Side-chain swaps in a minibinder against a DUF192 domain-containing protein

The target was a DUF192 domain-containing protein from Pseudomonadota.

Target sequence: MRGGRVHFFDGARRVAGLAAQRTETLLERSRGLLGRDPLAAGDGLLITPCNAVHTFGMGYPIDLVYVARDRRVRKIVSGLRPRRLSWCPGAHAVLELAAGAAARLQLNEGLRMEWCDHA

Starting binder sequence: QEIENGEFDGKPAIAPVGEDITLTLYKNEVTAKEGDKYATFTKKGNKITYESKKFKDPSAIEFAKSIAEHLN

The predicted pose of the binder on its target:
């Protein structure tokens, strides 16, 4: 995992941002949030490469933001409940958020997502 | 699309999880497939069995295994 921030843009205008962790290994990608406490409301987990998410073994709902290779938000899933399988053809990354966070940040399809490492 | 516990109106859930890879989830069985190649995890109680035919994609294998480990 590596720490950083995610920013969302509508054209040149930054419309949202949050602190996030980014996966670096196969095991990190395949486990995701499994066995961890829920994300804090302002935190995210960026999983890449990835176009599918499951919630078997989780105890709480999450939000998903699917992003295509061109960095555009392709699909948003609000409140994905435990014991589910979700997928988005054409996605290259998935940002996992606390349930309700996508709505709170007012995210929509077509925004551009950018990752920035900490230092 | 979403499914619960490996059932979706009594039918398998079939998800395109890669360009040429599909994942099938039905009851207690999870299969990743690419053409005639496959990797299948089956959960029976607390035991997981694995059967494969030439399927080598490690990401799809770990994804399917992760689901199977948490079925029930």
């Amino acid at each position: 995992m590596r720490g950083g921030r995610v920013h969302f843009f509508d054209g040149a205008r930054r419309v949202a941002g949050l602190a996030a962790q980014r996966t670096e290994t196969l095991l990190e990608r395949s486990r995701g949030l499994l066995g961890r406490d829920p994300l804090a409301a302002g935190d995210g987990l960026l999983i890449t490469p990835c176009n599918a998410v499951h919630t078997f073994g989780m105890g709480y709902p999450i939000d998903l933001v699917y992003v295509a290779r061109d960095r555009r938000v392709r699909k948003i899933v609000s409140g994905l409940r435990p014991r589910r399988l979700s997928w988005c053809p054409g996605a290259h990354a998935v940002l996992e958020l606390a349930a309700g966070a996508a709505a709170r940040l007012q995210l929509n399809e077509g925004l551009r997502m950018e990752w920035c490492d900490h230092a | 699309q979403e499914i619960e516990n490996g059932e979706f109106d009594g039918k398998p859930a079939i998800a395109p999880v890669g360009e040429d890879i599909t994942l099938t989830l039905y009851k207690n069985e999870v299969t990743a497939k690419e053409g005639d190649k496959y990797a299948t995890f089956t959960k029976k109680g607390n035991k997981i069995t694995y059967e494969s035919k030439k399927f080598k994609d490690p990401s799809a294998i770990e994804f399917a295994k992760s689901i199977a480990e948490h079925l029930n």

All structures and binding outcomes described here were computed predictions, and none was measured experimentally.

The first step applied E4R and N5S to the starting binder, the initial working design. On its first strand, E4 formed a salt bridge with target R84, while N5, in the adjoining loop, hydrogen-bonded to target R83. For this variant, predicted binding was about unchanged, and neither swap was kept. R4 lay against the like-charged R84, and S5 added a backbone hydrogen bond with R83, so a loss and a gain may have cancelled.

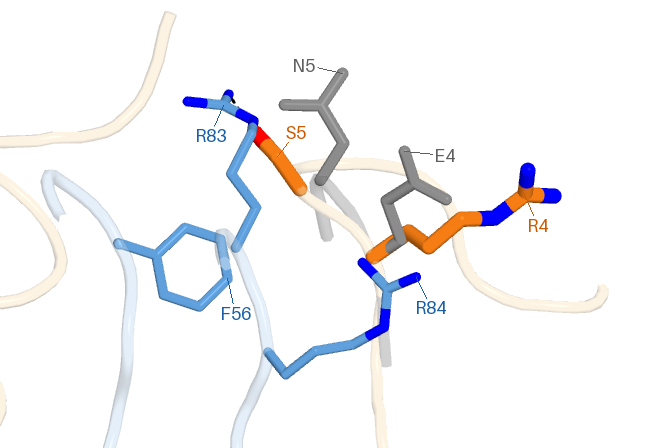
E4R and N5S with target F56, R83 and R84; old side chains are gray, new ones orange and target residues blue. These views use one predicted model apiece and draw its polar contacts as dashes; the discussion ignores those that don't recur across predictions.

Step 2 made two helix swaps, F63L and H70S. F63 had rested against target A52, V53, H54 and L85, and H70 against target L34, F56 and G57. Afterwards, the binder showed a large loss in predicted affinity, and the pair was dropped. L63 only grazed A52 and H54, and S70 retained F56 alone. Both smaller side chains probably left target surface uncovered.

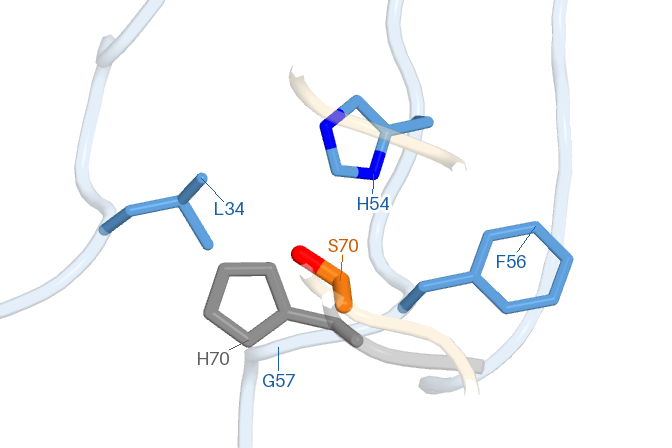
H70S with target L34, H54, F56 and G57.

Step 3 evaluated F63K and S66E, replacing the same phenylalanine and a helix serine hydrogen-bonded to target H54. This binder was predicted to bind far more weakly than the working design and was discarded. K63 traded the ring's packing for a hydrogen bond to the backbone of target A52, while E66 reached target S30, R31 and H54. Polar contacts apparently could not replace nonpolar burial.

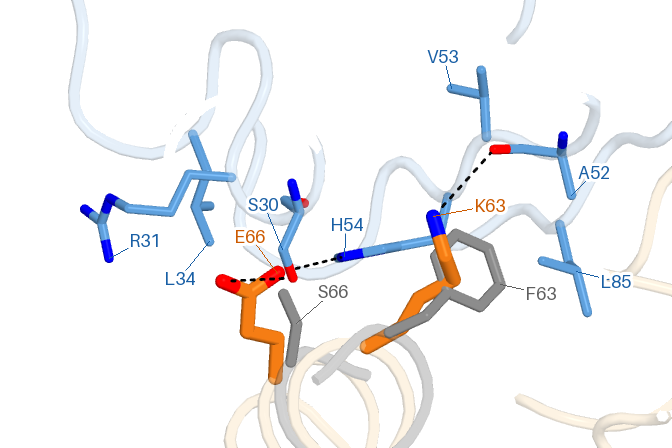
F63K and S66E among target S30, R31, A52, V53, H54 and L85.

Step 4 combined I3S, at a first-strand residue touching target L85, with F63E, whose original ring also met L85. Modelled binding deteriorated sharply, and the working design stood. S3 made a backbone hydrogen bond with L85 but lost its packing, and E63 merely brushed target S30 and A52 to H54. Removing two hydrophobic groups from around one leucine was the likely cost.

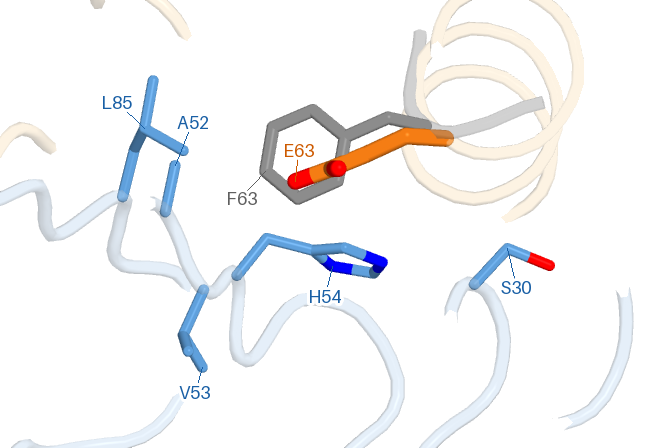
F63E with target S30, A52, V53, H54 and L85.

Step 5 introduced S59Q and E62I early in the helix, where S59 hydrogen-bonded to target R29 and E62 leaned on target L26. Predicted affinity was roughly at parity with the working design, which was retained. Q59 kept the R29 bond and also reached target L26 and the P49 backbone, while I62 touched target L26 and S30. This end of the helix seemed tolerant, though extra contacts brought no evident benefit.

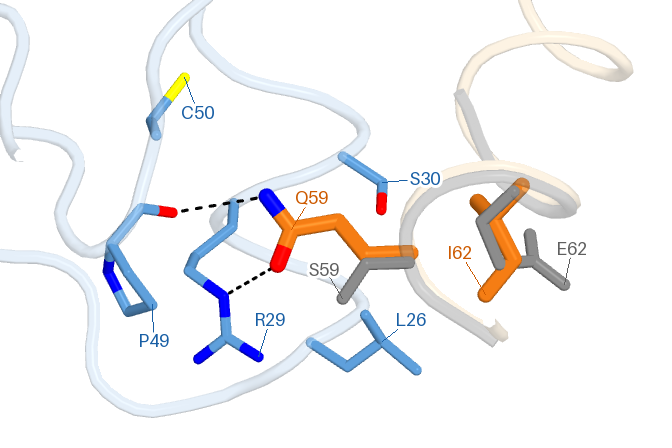
S59Q and E62I with target L26, R29, S30 and P49.

Step 6 evaluated L23F and F63L. L23, on the third strand, had only skimmed target L85, part of the patch beneath binder F63. The variant was expected to bind more weakly and was set aside. F23 now pressed on L85, but L63 held only target H54, suggesting that a ring supplied from the strand could not fully replace the one on the helix.

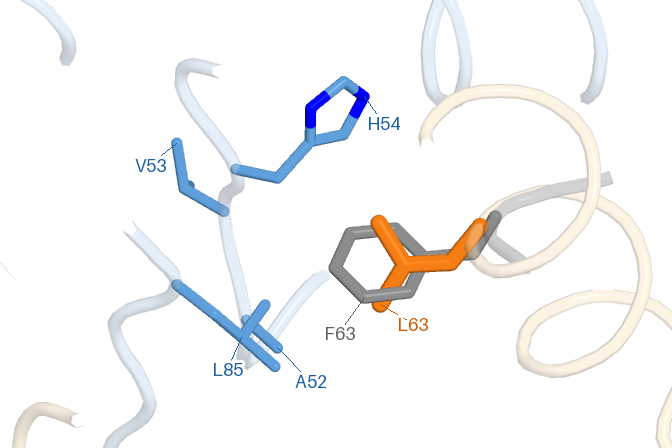
F63L beside target A52, V53, H54 and L85.

Step 7 made the strand swaps A15E and L25V, where A15 had contacted target W87 and L25 target F56. Binding deteriorated in the prediction, and both were dropped. E15 touched target L85 instead of W87, V25 still reached F56, and binder V17 lost target A52. A carboxylate may have suited this nonpolar surface poorly, although the shorter valine could also have contributed.

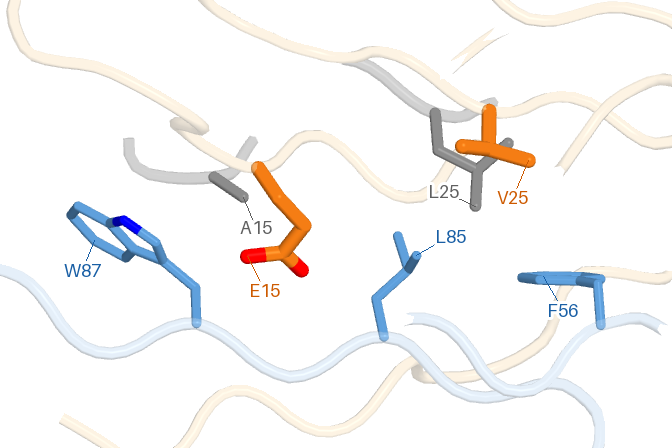
A15E and L25V with target F56, L85 and W87.

Step 8 paired E4P, at the salt bridge to target R84, with I14M, at a second-strand residue in marginal contact with target W87. The binder showed near parity in computed affinity and was not adopted. P4 scarcely met target R83 and R84, and M14 remained peripheral, so the salt bridge appeared dispensable.

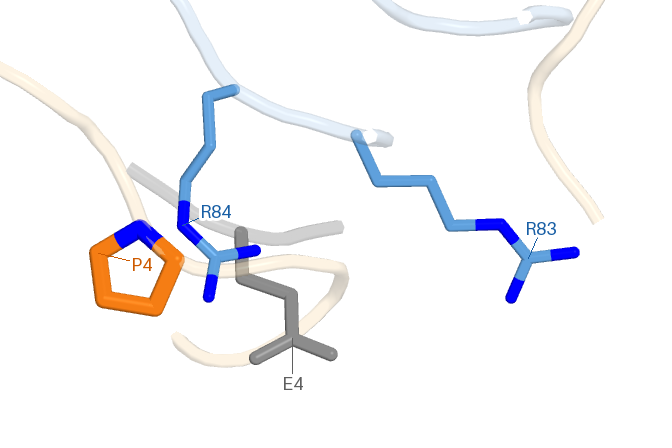
E4P with target R83 and R84.

Step 9 evaluated G18M and I67V. G18 sat in a loop just within reach of target N51, and I67, in the helix, lay on target H54 and F56. This binder was modelled as binding more weakly and was not kept. The M18 backbone hydrogen-bonded to N51 and V67 kept both partners, so the contacts did not explain the loss. Looser packing by valine or the loss of glycine's flexibility were possible causes.

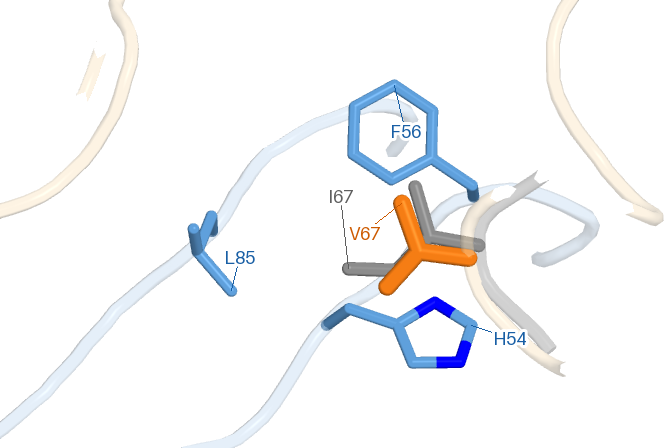
I67V with target H54, F56 and L85.

Step 10 joined T24I, at a third-strand position without stable target contact, to F63K, at the ring covering target A52 to H54 and L85. Predicted binding worsened, leaving the working design in place. I24 stayed out of the interface, and K63 again offered only a hydrogen bond to the A52 backbone, making the lost ring the likelier cause.

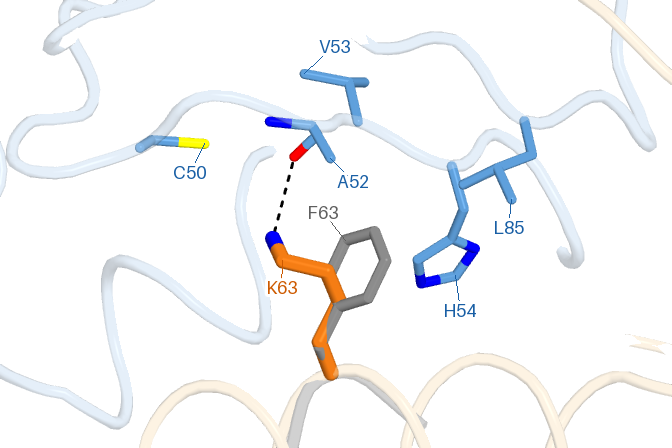
F63K with target C50, A52, V53, H54 and L85.

Step 11 made E62D and S66E, at the helix residues that met target L26 and H54, respectively. A large loss in predicted affinity followed, and the swaps were discarded. The shorter D62 no longer reached L26, and E66 lay against target R31 and L34 instead of H54. A small serine probably fitted beside H54 more readily than glutamate, but either swap could have mattered.

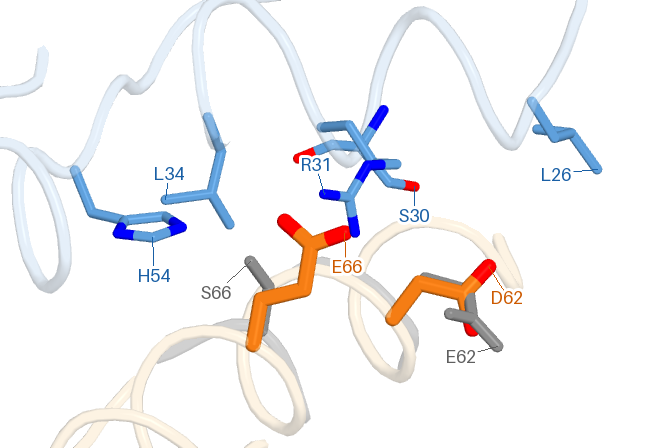
E62D and S66E with target L26, S30, R31, L34 and H54.

Step 12 evaluated Q1G and E4M, where the terminal Q1 had rested on target W87 and E4 had paired with target R84. This binder was predicted to bind about as strongly as the working design and did not replace it. G1 formed a backbone hydrogen bond with W87, and M4 hardly contacted target R83 or R84. Main-chain pairing may have made up for the missing side-chain contacts.

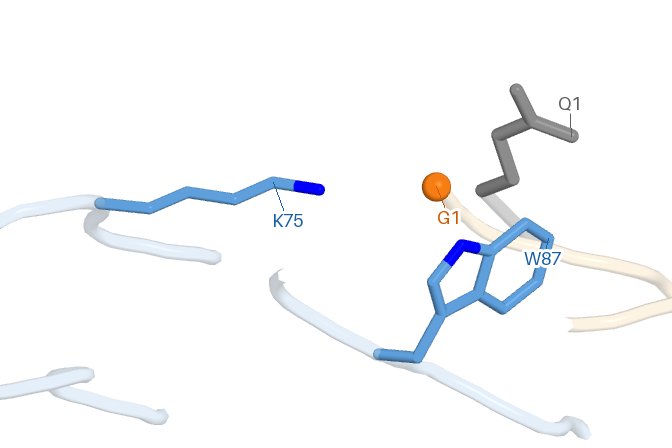
Q1G with target K75 and W87.

Step 13 introduced E62G and S66Q, again at the helix contacts with target L26 and H54. Computed binding deteriorated, and neither was retained. G62 had no lasting contact, whereas Q66 hydrogen-bonded to H54 and the backbone of target S30. Binder S59 also lost target R29. Glycine's lack of a side chain and its tendency to destabilize helices may have outweighed anything glutamine added.

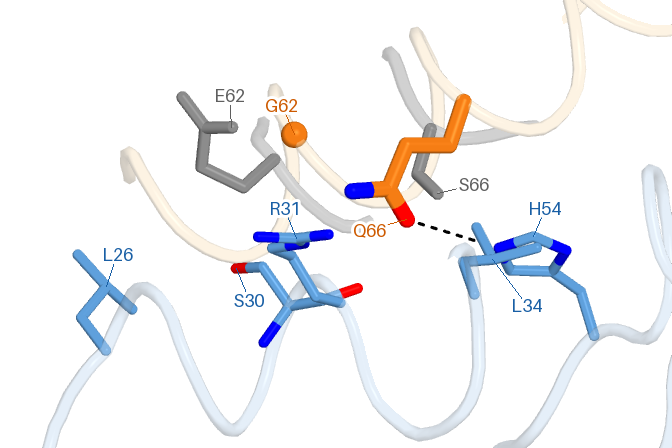
E62G and S66Q with target L26, S30, R31, L34 and H54.

Step 14 combined G18T, at the loop bordering target N51, with F63H, at the ring over target A52 to H54 and L85. The binder showed a steep drop in expected affinity and was set aside. T18 remained marginal, and H63 hydrogen-bonded to the A52 backbone without reproducing the packing. Aromaticity alone seemed insufficient when the ring was smaller and polar.

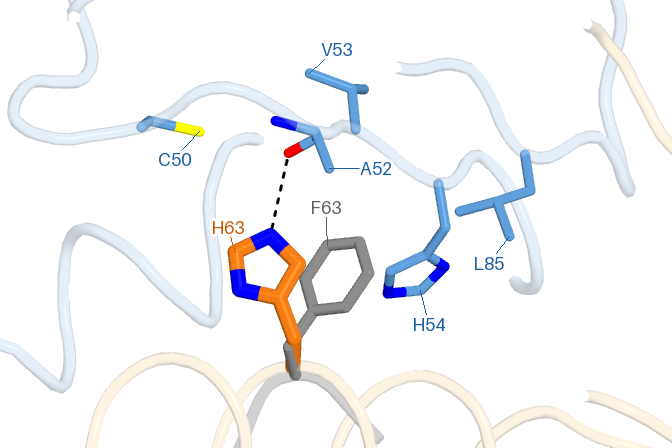
F63H with target C50, A52, V53, H54 and L85.

Step 15 evaluated F63I and H70Y, altering that same ring and the histidine lying on target L34, F56 and G57. This variant was predicted to bind much more weakly and was dropped. I63 made only glancing contact with target A52 and H54, Y70 missed L34, and binder L71 lost F56. Like leucine, isoleucine probably lacked phenylalanine's broad, flat face, though the tyrosine's effect could not be separated.

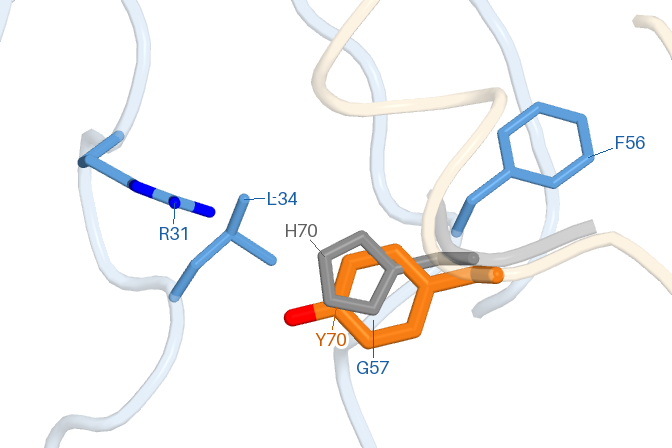
H70Y with target R31, L34, F56 and G57.

Step 16 made Q1Y and L71I at opposite ends of the binder, where Q1 touched target W87 and L71 target F56. Modelled binding declined, and the working design was unchanged. Y1 found no stable partner, while I71 still met F56. The lost W87 contact was a plausible cause, as was the different branching of isoleucine.

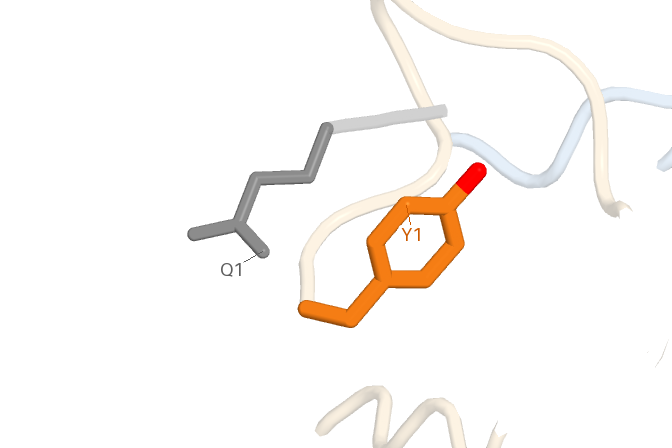
Q1Y, with the old binder laid onto the new pose and no target residue near enough to draw.

Step 17 paired N5S with I14T. N5 had hydrogen-bonded to target R83, and I14 had only brushed target W87. After these swaps, the binder showed a gain in predicted affinity and became the working design. S5 kept a hydrogen bond to R83 and added backbone pairing and packing with it, while T14 stayed peripheral. Firmer strand pairing may have helped, but S5 had made the same contacts in step 1 without a net gain, so it could not take sole credit.

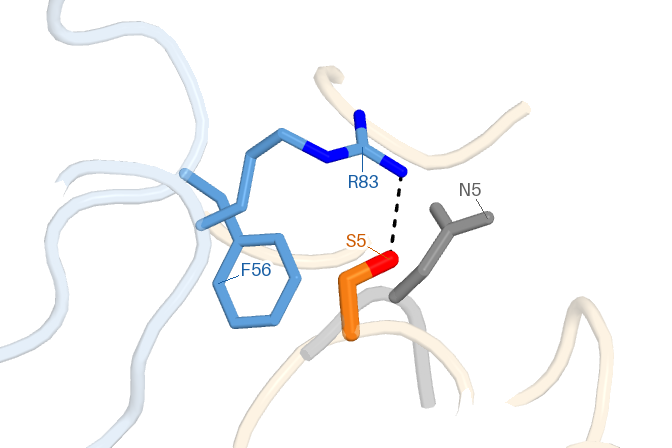
N5S with target F56 and R83.

Step 18 evaluated E4R and I21T on this new background. E4 still formed its salt bridge with target R84, and I21, on the third strand, had no persistent target contact. This binder was predicted to bind more strongly than the working design, and both swaps were carried forward. R4 lay against R84 despite their shared charge, T21 stayed off the target, and the backbone of binder G18 gained a hydrogen bond to target N51. That bond had also appeared in variants that fared worse, so the contacts gave no clear explanation.

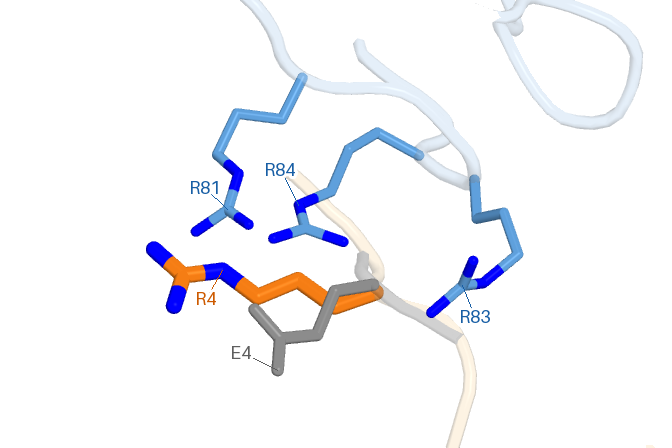
E4R with target R81, R83 and R84.

Step 19 introduced Q1L and R4F. In the working design, Q1 paired with the backbone of target W87 and touched both W87 and P89, while R4 lay along target R84. Predicted binding deteriorated greatly, and neither swap was kept. L1 retained only a hydrogen bond to W87, and F4 made little contact. Binder E2 also lost R84, and binder I3 its packing against target L85, suggesting that the whole first strand had loosened.

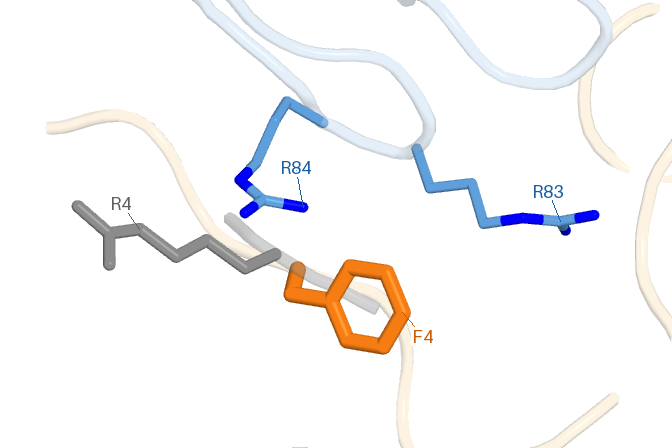
R4F with target R83 and R84.

The best design was that of step 18, carrying E4R, N5S, I14T and I21T. It was predicted to bind far better than the starting binder, with a confidently modelled interface. It differed from the neutral variant of step 1 only by I14T and I21T, so one or both threonines apparently contributed despite little target contact, perhaps through the binder's own fold.

Final binder sequence: QEIRSGEFDGKPATAPVGEDTTLTLYKNEVTAKEGDKYATFTKKGNKITYESKKFKDPSAIEFAKSIAEHLN

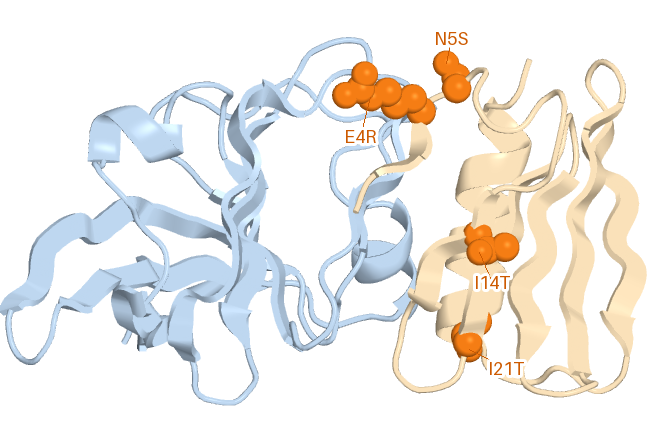
The final complex, with the target pale blue, the binder pale orange and side chains that differ from the start as orange spheres.

Overall, the predictions favored a binder that covered the target's nonpolar patches with a helix and paired a strand with the backbone of target R83, L85 and W87. The clearest preference was for phenylalanine at binder position 63, over target A52, V53, H54 and L85. Every variant with an aliphatic, charged or histidine side chain there fared worse, although each carried a second swap. Around target F56, the favored binder residues were the hydrophobic L25, I67 and L71 together with H70, and near target L85 and W87 they were the nonpolar I3 and small A15.

Among polar binder positions, the predictions favored serine at 66 beside target H54, serine at 5 beside target R83, and glutamine at 1, where glycine was also tolerated. Position 62 appeared to need enough length to reach target L26 rather than a charge, and position 4 needed no salt bridge. Changes to avoid, on the evidence of paired swaps, were longer side chains at 66, aspartate or glycine at 62, bulky hydrophobic residues at 1, and polar or charged groups at 3, 15 and especially 63.